# Minibinder variants against a Roseovarius HPt domain-containing protein

The target was an HPt domain-containing protein from Roseovarius.

Target sequence: MQAQDAFSAGLQKVRSRFLEQLPEQSAMIRDIWAQVQSAPDKPSPILPDIGRIAHRIAGTAATLGFPELGRLAATLEDAVTEAHDHPGGIAALTAPVTAMLQEMARAAETENQTETGAETGVQTKTGQA

Starting binder: SPRERERRRVAPIVRANLRLIERLLGVDMFSPAELERMVEGLDELGLLPRLARLGEEAAARQRRRRQ

Predicted starting complex, target first:
């Protein structure tokens, strides 16, 4: 790890810029999705904007260390294309949009890799402090 | 060495992927020298072939999405 400190710093800069953009991109997806859901039987001219955001993330995320986010973004992009071609087809977007937003939130936390067993830390820190 | 030949084959792919990432993020962060150091660091970590594969996948997605 020691000889690659300059590489780690460079990759970290790109990763930080990626992560800085995620909150705004997530907010845009949420807002567009809410508007689309409010009129599900009508074509929506803003639905492709979700696809464009997903496209950018699918092209970047895996290389920057977020492979699940990249896969979900590619899935969401494809799903948006399919839903856009069929009025009333947006119900199929609920799962991919939800999964994408959840993974974006996880990625934005950058230090969230704790899959700690449920039993040790949670009870101790919660009840008996 | 076989490792050096593999580096020559995959390094341009990784370099292009990093430039694609800058383009998609709308940033200009790396000089050519910095980019080369990143490629060298990836090679020393043994990650260059994996990142080349990811770069090929990203490039394929760009071609399919070529609005």
């Amino acid at each position: 790890m020691q000889a690659q400190d300059a590489f780690s710093a460079g990759l970290q800069k790109v990763r930080s810029r990626f992560l800085e953009q995620l909150p705004e991109q997530s907010a845009m997806i949420r807002d567009i999705w809410a508007q689309v859901q409010s009129a599900p039987d009508k074509p929506s001219p803003i639905l492709p904007d979700i696809g464009r955001i997903a496209h950018r993330i699918a092209g970047t995320a895996a290389t920057l260390g977020f492979p699940e986010l990249g896969r979900l973004a590619a899935t969401l992009e494809d799903a948006v294309t399919e839903a856009h071609d069929h009025p009333g087809g947006i119900a199929a977007l609920t799962a991919p949009v939800t999964a994408m937003l959840q993974e974006m939130a996880r990625a934005a936390e950058t230090e969230n890799q704790t899959e700690t067993g449920a039993e040790t830390g949670v009870q101790t820190k919660t009840g008996q402090a | 060495s076989p490792r050096e030949r593999e580096r020559r084959r995959v390094a341009p792919i990784v370099r292009a992927n990093l430039r694609l990432i800058e383009r998609l993020l709308g940033v200009d962060m790396f000089s050519p020298a910095e980019l080369e150091r990143m490629v060298e660091g990836l090679d020393e970590l043994g990650l260059l072939p994996r990142l080349a594969r990811l770069g090929e996948e990203a490039a394929a997605r760009q071609r399919r999405r070529r609005q």

All structures and binding effects described here, however plausible, were computed rather than measured.

(1) The first edit was V27R, and predicted binding worsened relative to the starting design, which remained the parent. Val27, in the loop after the binder's first helix, had rested against target Arg17. The mutant could not be placed reliably on the target, but putting a positive charge beside Arg17 may have turned a packing contact into repulsion.

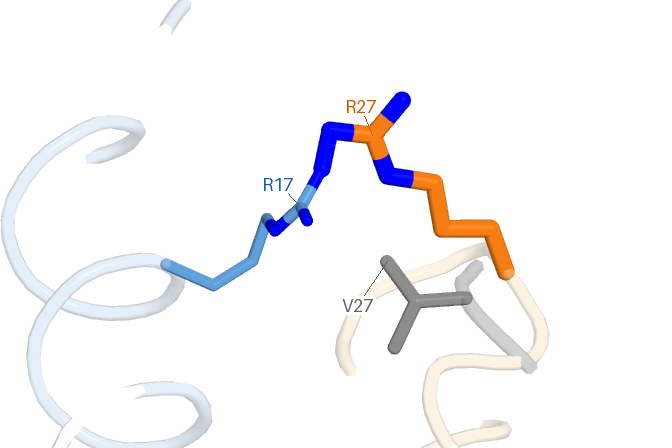
V27R beside target Arg17, with the old side chain in gray, the new one in orange and the target in blue. Only one of the repeated predictions is pictured each time, with dashes for its possible hydrogen bonds; only those that persist from model to model count as bonds in the text.

(2) The R61V/Q62L mutant was predicted to be a worse binder than the parent and was dropped. In the parent's third helix, Arg61 lay against target Ala58 and Ala74, and Gln62 formed a hydrogen bond to target His55. No dependable bound structure emerged for the mutant. Valine lacks arginine's reach and a leucine side chain cannot hydrogen-bond, so either edit could have contributed.

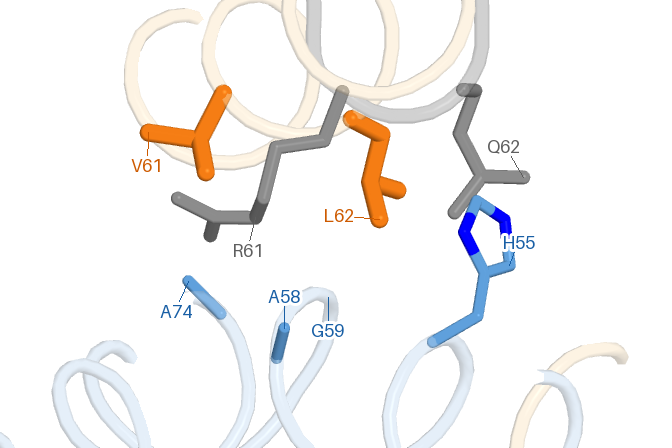
R61V and Q62L with target His55, Ala58, Gly59 and Ala74.

(3) Checked in silico, M38Y looked about neutral. Met38, in the binder's second helix, touched target Phe7, Gly10 and Leu11, and tyrosine met the same residues. This nonpolar patch apparently accepted a ring without rewarding it, and the parent kept methionine.

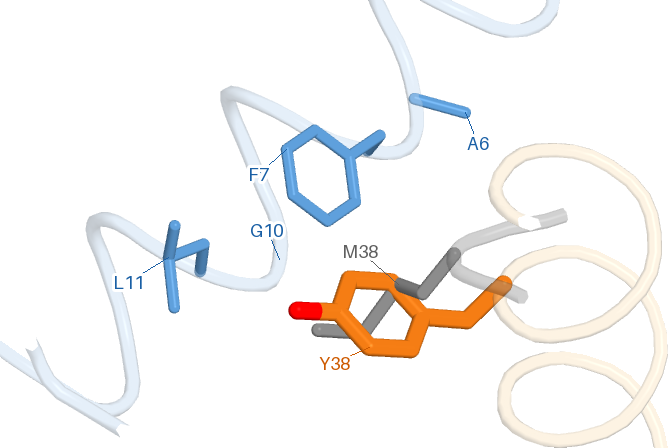
M38Y with target Ala6, Phe7, Gly10 and Leu11.

(4) Following L20Q and L24G, the target was expected to be bound less well than by the parent. In the binder's first helix, Leu20 had no persistent target contact, whereas Leu24 covered target Gly59 and Thr60. The mutant's position on the target was uncertain. Glycine removed that covering side chain and may have loosened the helix, although an effect of L20Q could not be excluded. Neither edit was kept.

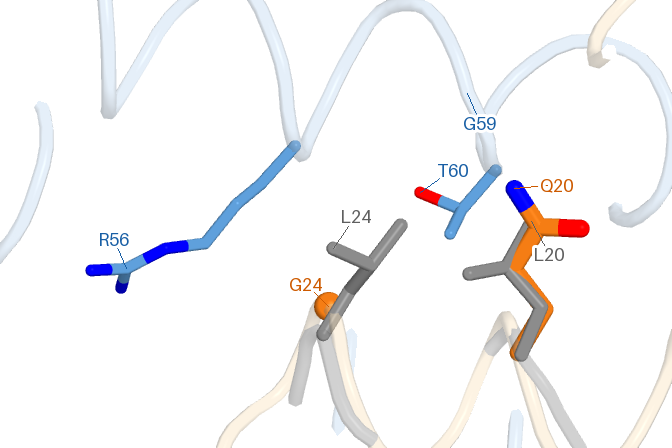
L24G and L20Q with target Arg56, Gly59 and Thr60.

(5) L24S and R61L were examined together, and predicted binding declined. Serine replaced the binder's leucine over target Gly59 and Thr60, while leucine replaced the arginine that reached target Ala58 and Ala74. Modelling did not settle on a bound arrangement. The loss of nonpolar bulk at one site, or of length and charge at the other, might explain the decline. The parent was retained.

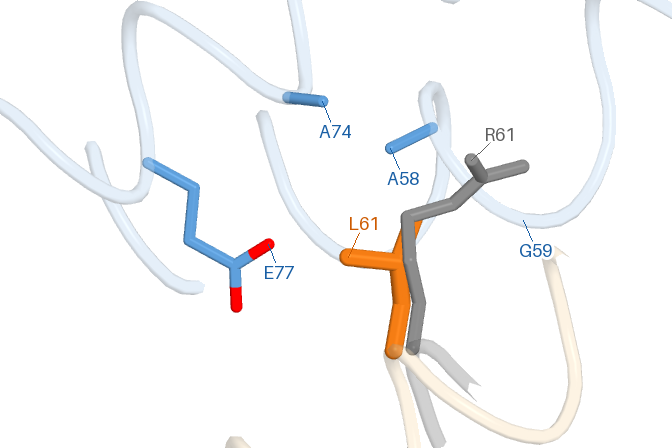
R61L, with the mutant laid onto the parent's pose, near target Ala58, Gly59, Ala74 and Glu77.

(6) The R61S mutant was modelled as a poorer binder than the parent and was set aside. It too gave no reliable complex, but here the cost could be assigned to binder position 61 alone. Serine was probably too short to reproduce arginine's contacts with target Ala58 and Ala74.

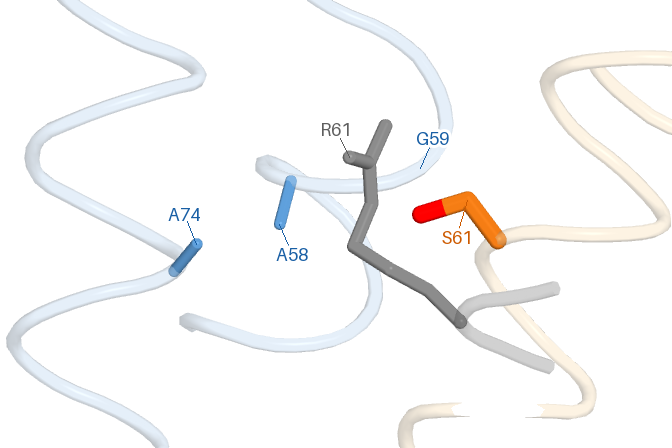
R61S with target Ala58, Gly59 and Ala74.

(7) Assessed computationally, M29S with F30I looked like a downgrade. In the parent's loop, Met29 lay along target Lys13, Val14 and Arg17, and Phe30 covered target Gly10 and Val14. How the mutant would sit was unresolved. Both replacements were smaller and plausibly left this stretch of target helix less covered, though their effects were not separated. Both were discarded.

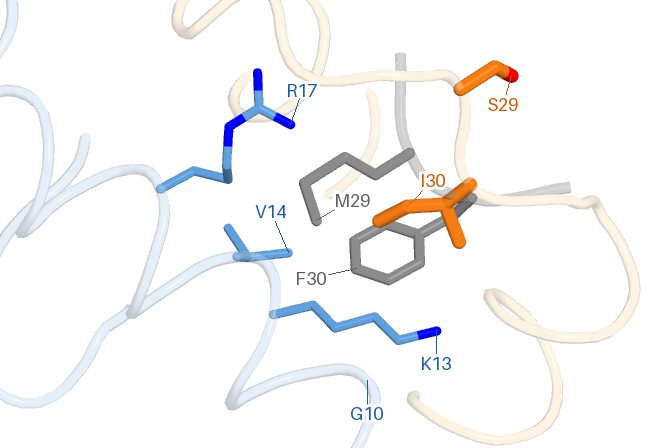
M29S and F30I, with the mutant laid onto the parent's pose, near target Gly10, Lys13, Val14 and Arg17.

(8) After R65F, the target was predicted to be bound far better than by the parent. Arg65, near the end of the binder's third helix, had touched target His55, formed a salt bridge with Glu77 and hydrogen-bonded to Thr81. Phenylalanine gave up the polar bonds and settled against target Arg52 and His55. Aromatic rings pair well with arginine and histidine, and removing a positive charge near Arg52 may also have helped. This mutant became the parent.

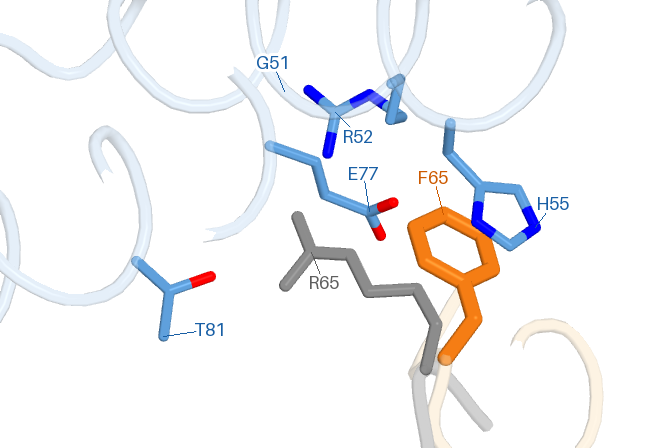
R65F with target Gly51, Arg52, His55, Glu77 and Thr81.

(9) The next edit was Q62D, and predicted binding improved greatly. In the binder's third helix, Asp62 kept the hydrogen bond that glutamine had made to target His55 and also packed against that residue. Binder Ala58 regained a contact with target Gly59 seen in the starting design. The shorter, negatively charged side chain may have been a better partner for histidine and allowed a closer approach. Q62D was carried forward.

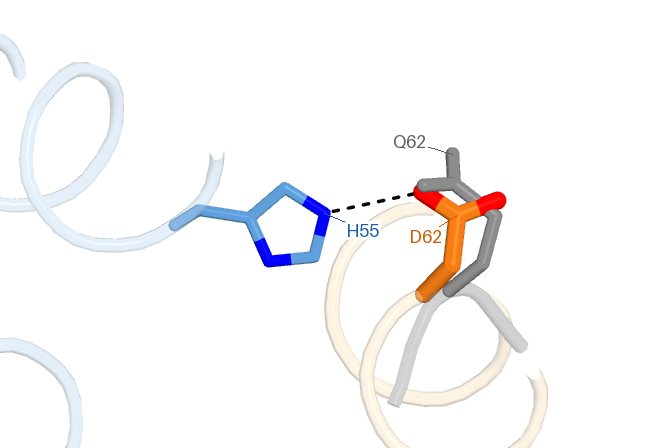
Q62D with target His55.

(10) The I21L mutant was computed to be a weaker binder than the parent. In the binder's first helix, Ile21 touched target Thr60 and Thr63. Leucine kept those contacts and added target Val14, while binder Leu24 lost contact with target Arg56. This exchange did not clearly explain the decline, although isoleucine's branching near the backbone may have fitted the site better. Ile21 stayed.

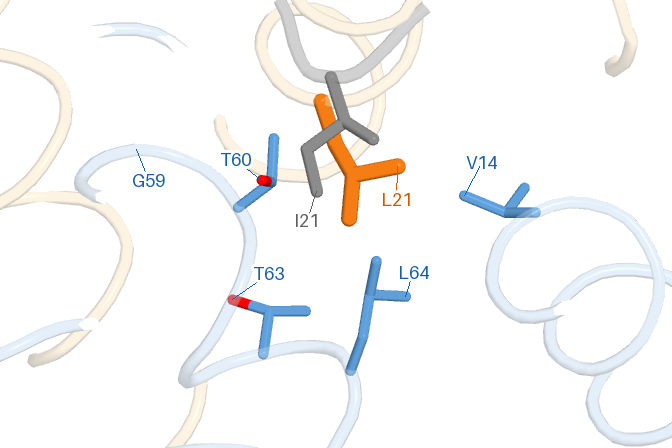
I21L with target Val14, Gly59, Thr60, Thr63 and Leu64.

(11) In silico, L45Q appeared to make little difference to binding. Leu45, in the binder's second helix, leaned on target Gln4 and Phe7, whereas glutamine made no lasting contact. That packing therefore seemed to contribute little, and the parent was unchanged.

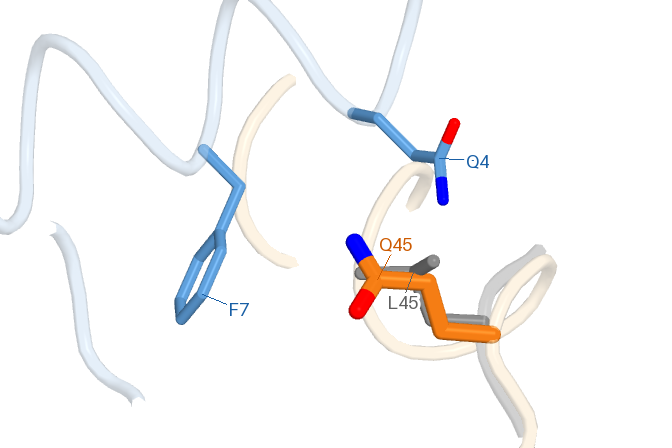
L45Q with target Gln4 and Phe7.

(12) Following G41W, the target was expected to be bound about as well as by the parent. Gly41, in the binder's second helix, only grazed target Ala3, Gln4 and Phe7. Tryptophan lay against Ala3 and Phe7, but binder Leu45 lost its contact with Phe7. The large ring may simply have traded one way of covering this surface for another, and it was not adopted.

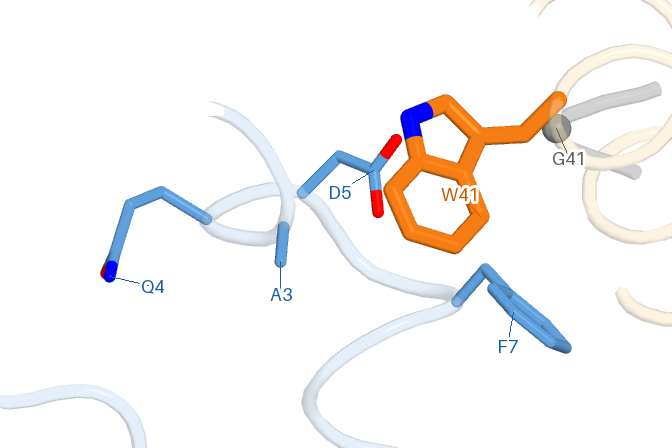
G41W with target Ala3, Gln4, Asp5 and Phe7.

(13) L18F and L42A were made together, and predicted binding improved. In the binder's first helix, Leu18 had made no consistent target contact, whereas Phe18 reached target Phe7 and Thr63. In the second helix, Ala42 still touched Phe7, as leucine had. Binder Phe30, Glu44 and Leu47 also gained contacts with target Lys13, Gln4 and Phe7, respectively. The smaller alanine may have made room for the new ring, but neither edit was tested alone. Both passed into the new parent.

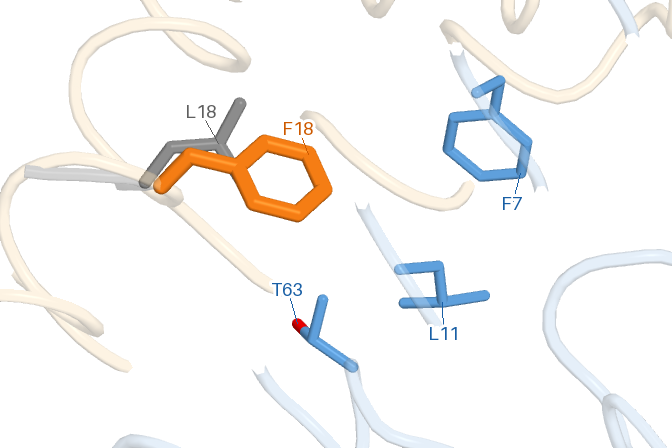
L18F with target Phe7, Leu11 and Thr63.

(14) The R61V single mutant was predicted to bind less well than the parent and was dropped. In this parent, Arg61 lay against target Ala74 and Glu77 and formed salt bridges with Glu77 and Asp78. Valine touched only target Ala58. Elsewhere, binder Ile21 and Phe65 gained contacts with target Val14 and Glu77, while binder Phe18, Leu25 and Phe30 parted from target Thr63, Thr60 and Lys13, respectively. Loss of arginine's reach and charge was the likeliest cause, consistent with R61S.

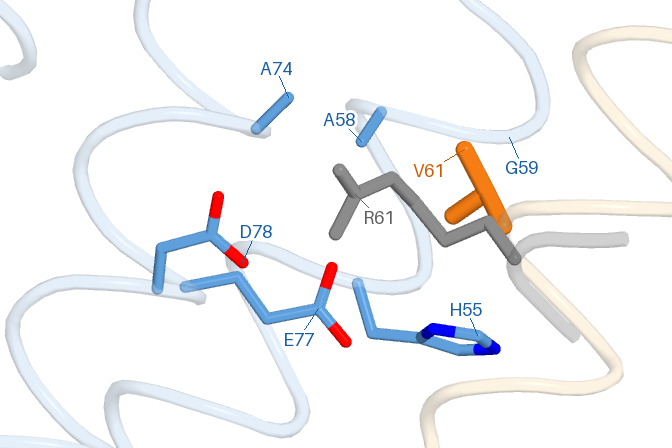
R61V with target His55, Ala58, Gly59, Ala74, Glu77 and Asp78.

(15) When modelled, N17M with R61D looked like a step down in binding. In the binder's first helix, Met17 replaced asparagine's hydrogen bond to target Thr63 with simple packing. Asp61 hydrogen-bonded to target His55 but gave up the salt bridges and put a negative charge near target Glu77. Among other shifts, binder Glu34 lost its salt bridge with target Lys13. The charge reversal was a plausible cause, although the share due to N17M was unknown. Neither edit was retained.

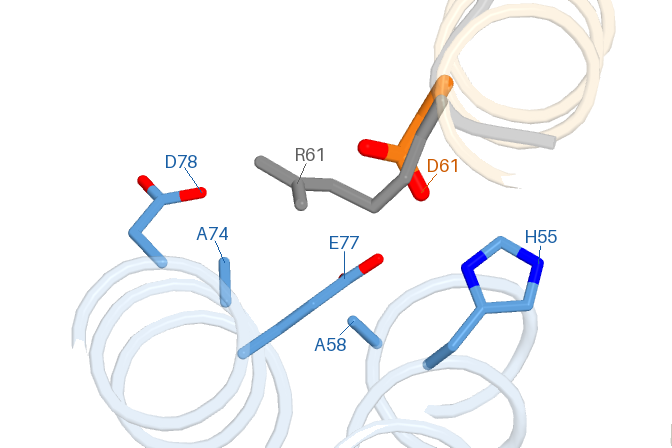
R61D with target His55, Ala58, Ala74, Glu77 and Asp78.

(16) After M29F and E44Q, the target was predicted to be held about as well as by the parent, which stayed in place. In the binder's loop, Phe29 met target Lys13, Val14 and Arg17 as methionine had, and in the second helix Gln44 preserved the contact with target Gln4. Binder Ile21 and Leu25 picked up target Val14, binder Leu54 replaced Phe18 against target Thr63, and binder Phe30 lost target Lys13. These shifts may have been minor or may have offset one another.

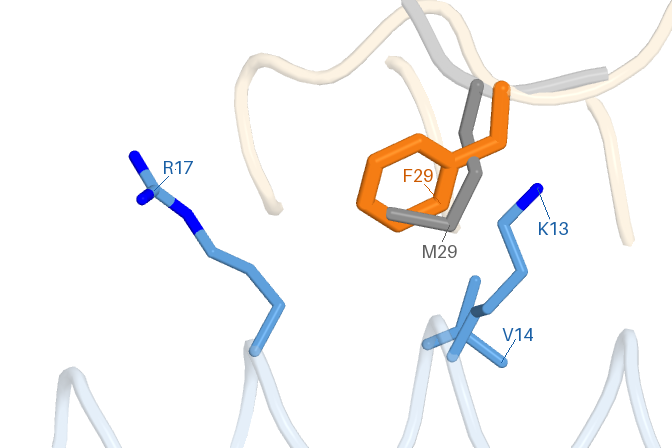
M29F with target Lys13, Val14 and Arg17.

The best design overall was mutant 13, which carried L18F, L42A, Q62D and R65F. It was predicted to bind far better than the starting design, and its interface was modelled with confidence.

Final binder: SPRERERRRVAPIVRANFRLIERLLGVDMFSPAELERMVEGADELGLLPRLARLGEEAAARDRRFRQ

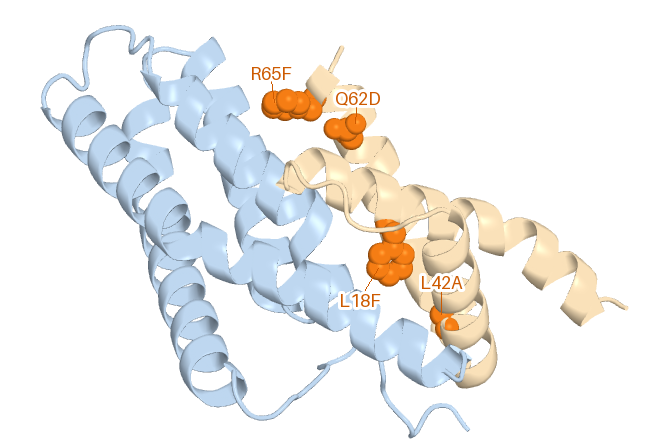
The whole final complex, with the target in pale blue, the binder in pale orange and side chains that differ from the start as orange spheres.

For this target, the predictions most clearly favored three features of the binder's third helix: an aromatic ring at position 65 against target Arg52 and His55, a short acidic side chain at 62 bonding to His55, and a long, positive side chain at 61 reaching Glu77 and Asp78. Around target Phe7, they favored phenylalanine at binder position 18 combined with alanine at 42. Over target Thr60 and Thr63, they preferred isoleucine to leucine at binder position 21.

Paired edits suggested, less firmly, keeping binder Asn17 for its hydrogen bond to target Thr63, Leu24 over target Gly59 and Thr60, and large nonpolar side chains at 29 and 30 around target Val14. Binder positions 38, 41, 44 and 45 tolerated the replacements tried without predicted gain. The predictions argued against a shorter, neutral or acidic side chain at binder position 61, against arginine at 27 beside target Arg17, and, more tentatively, against shrinking the nonpolar side chains that covered the target's Gly10, Val14 and Gly59.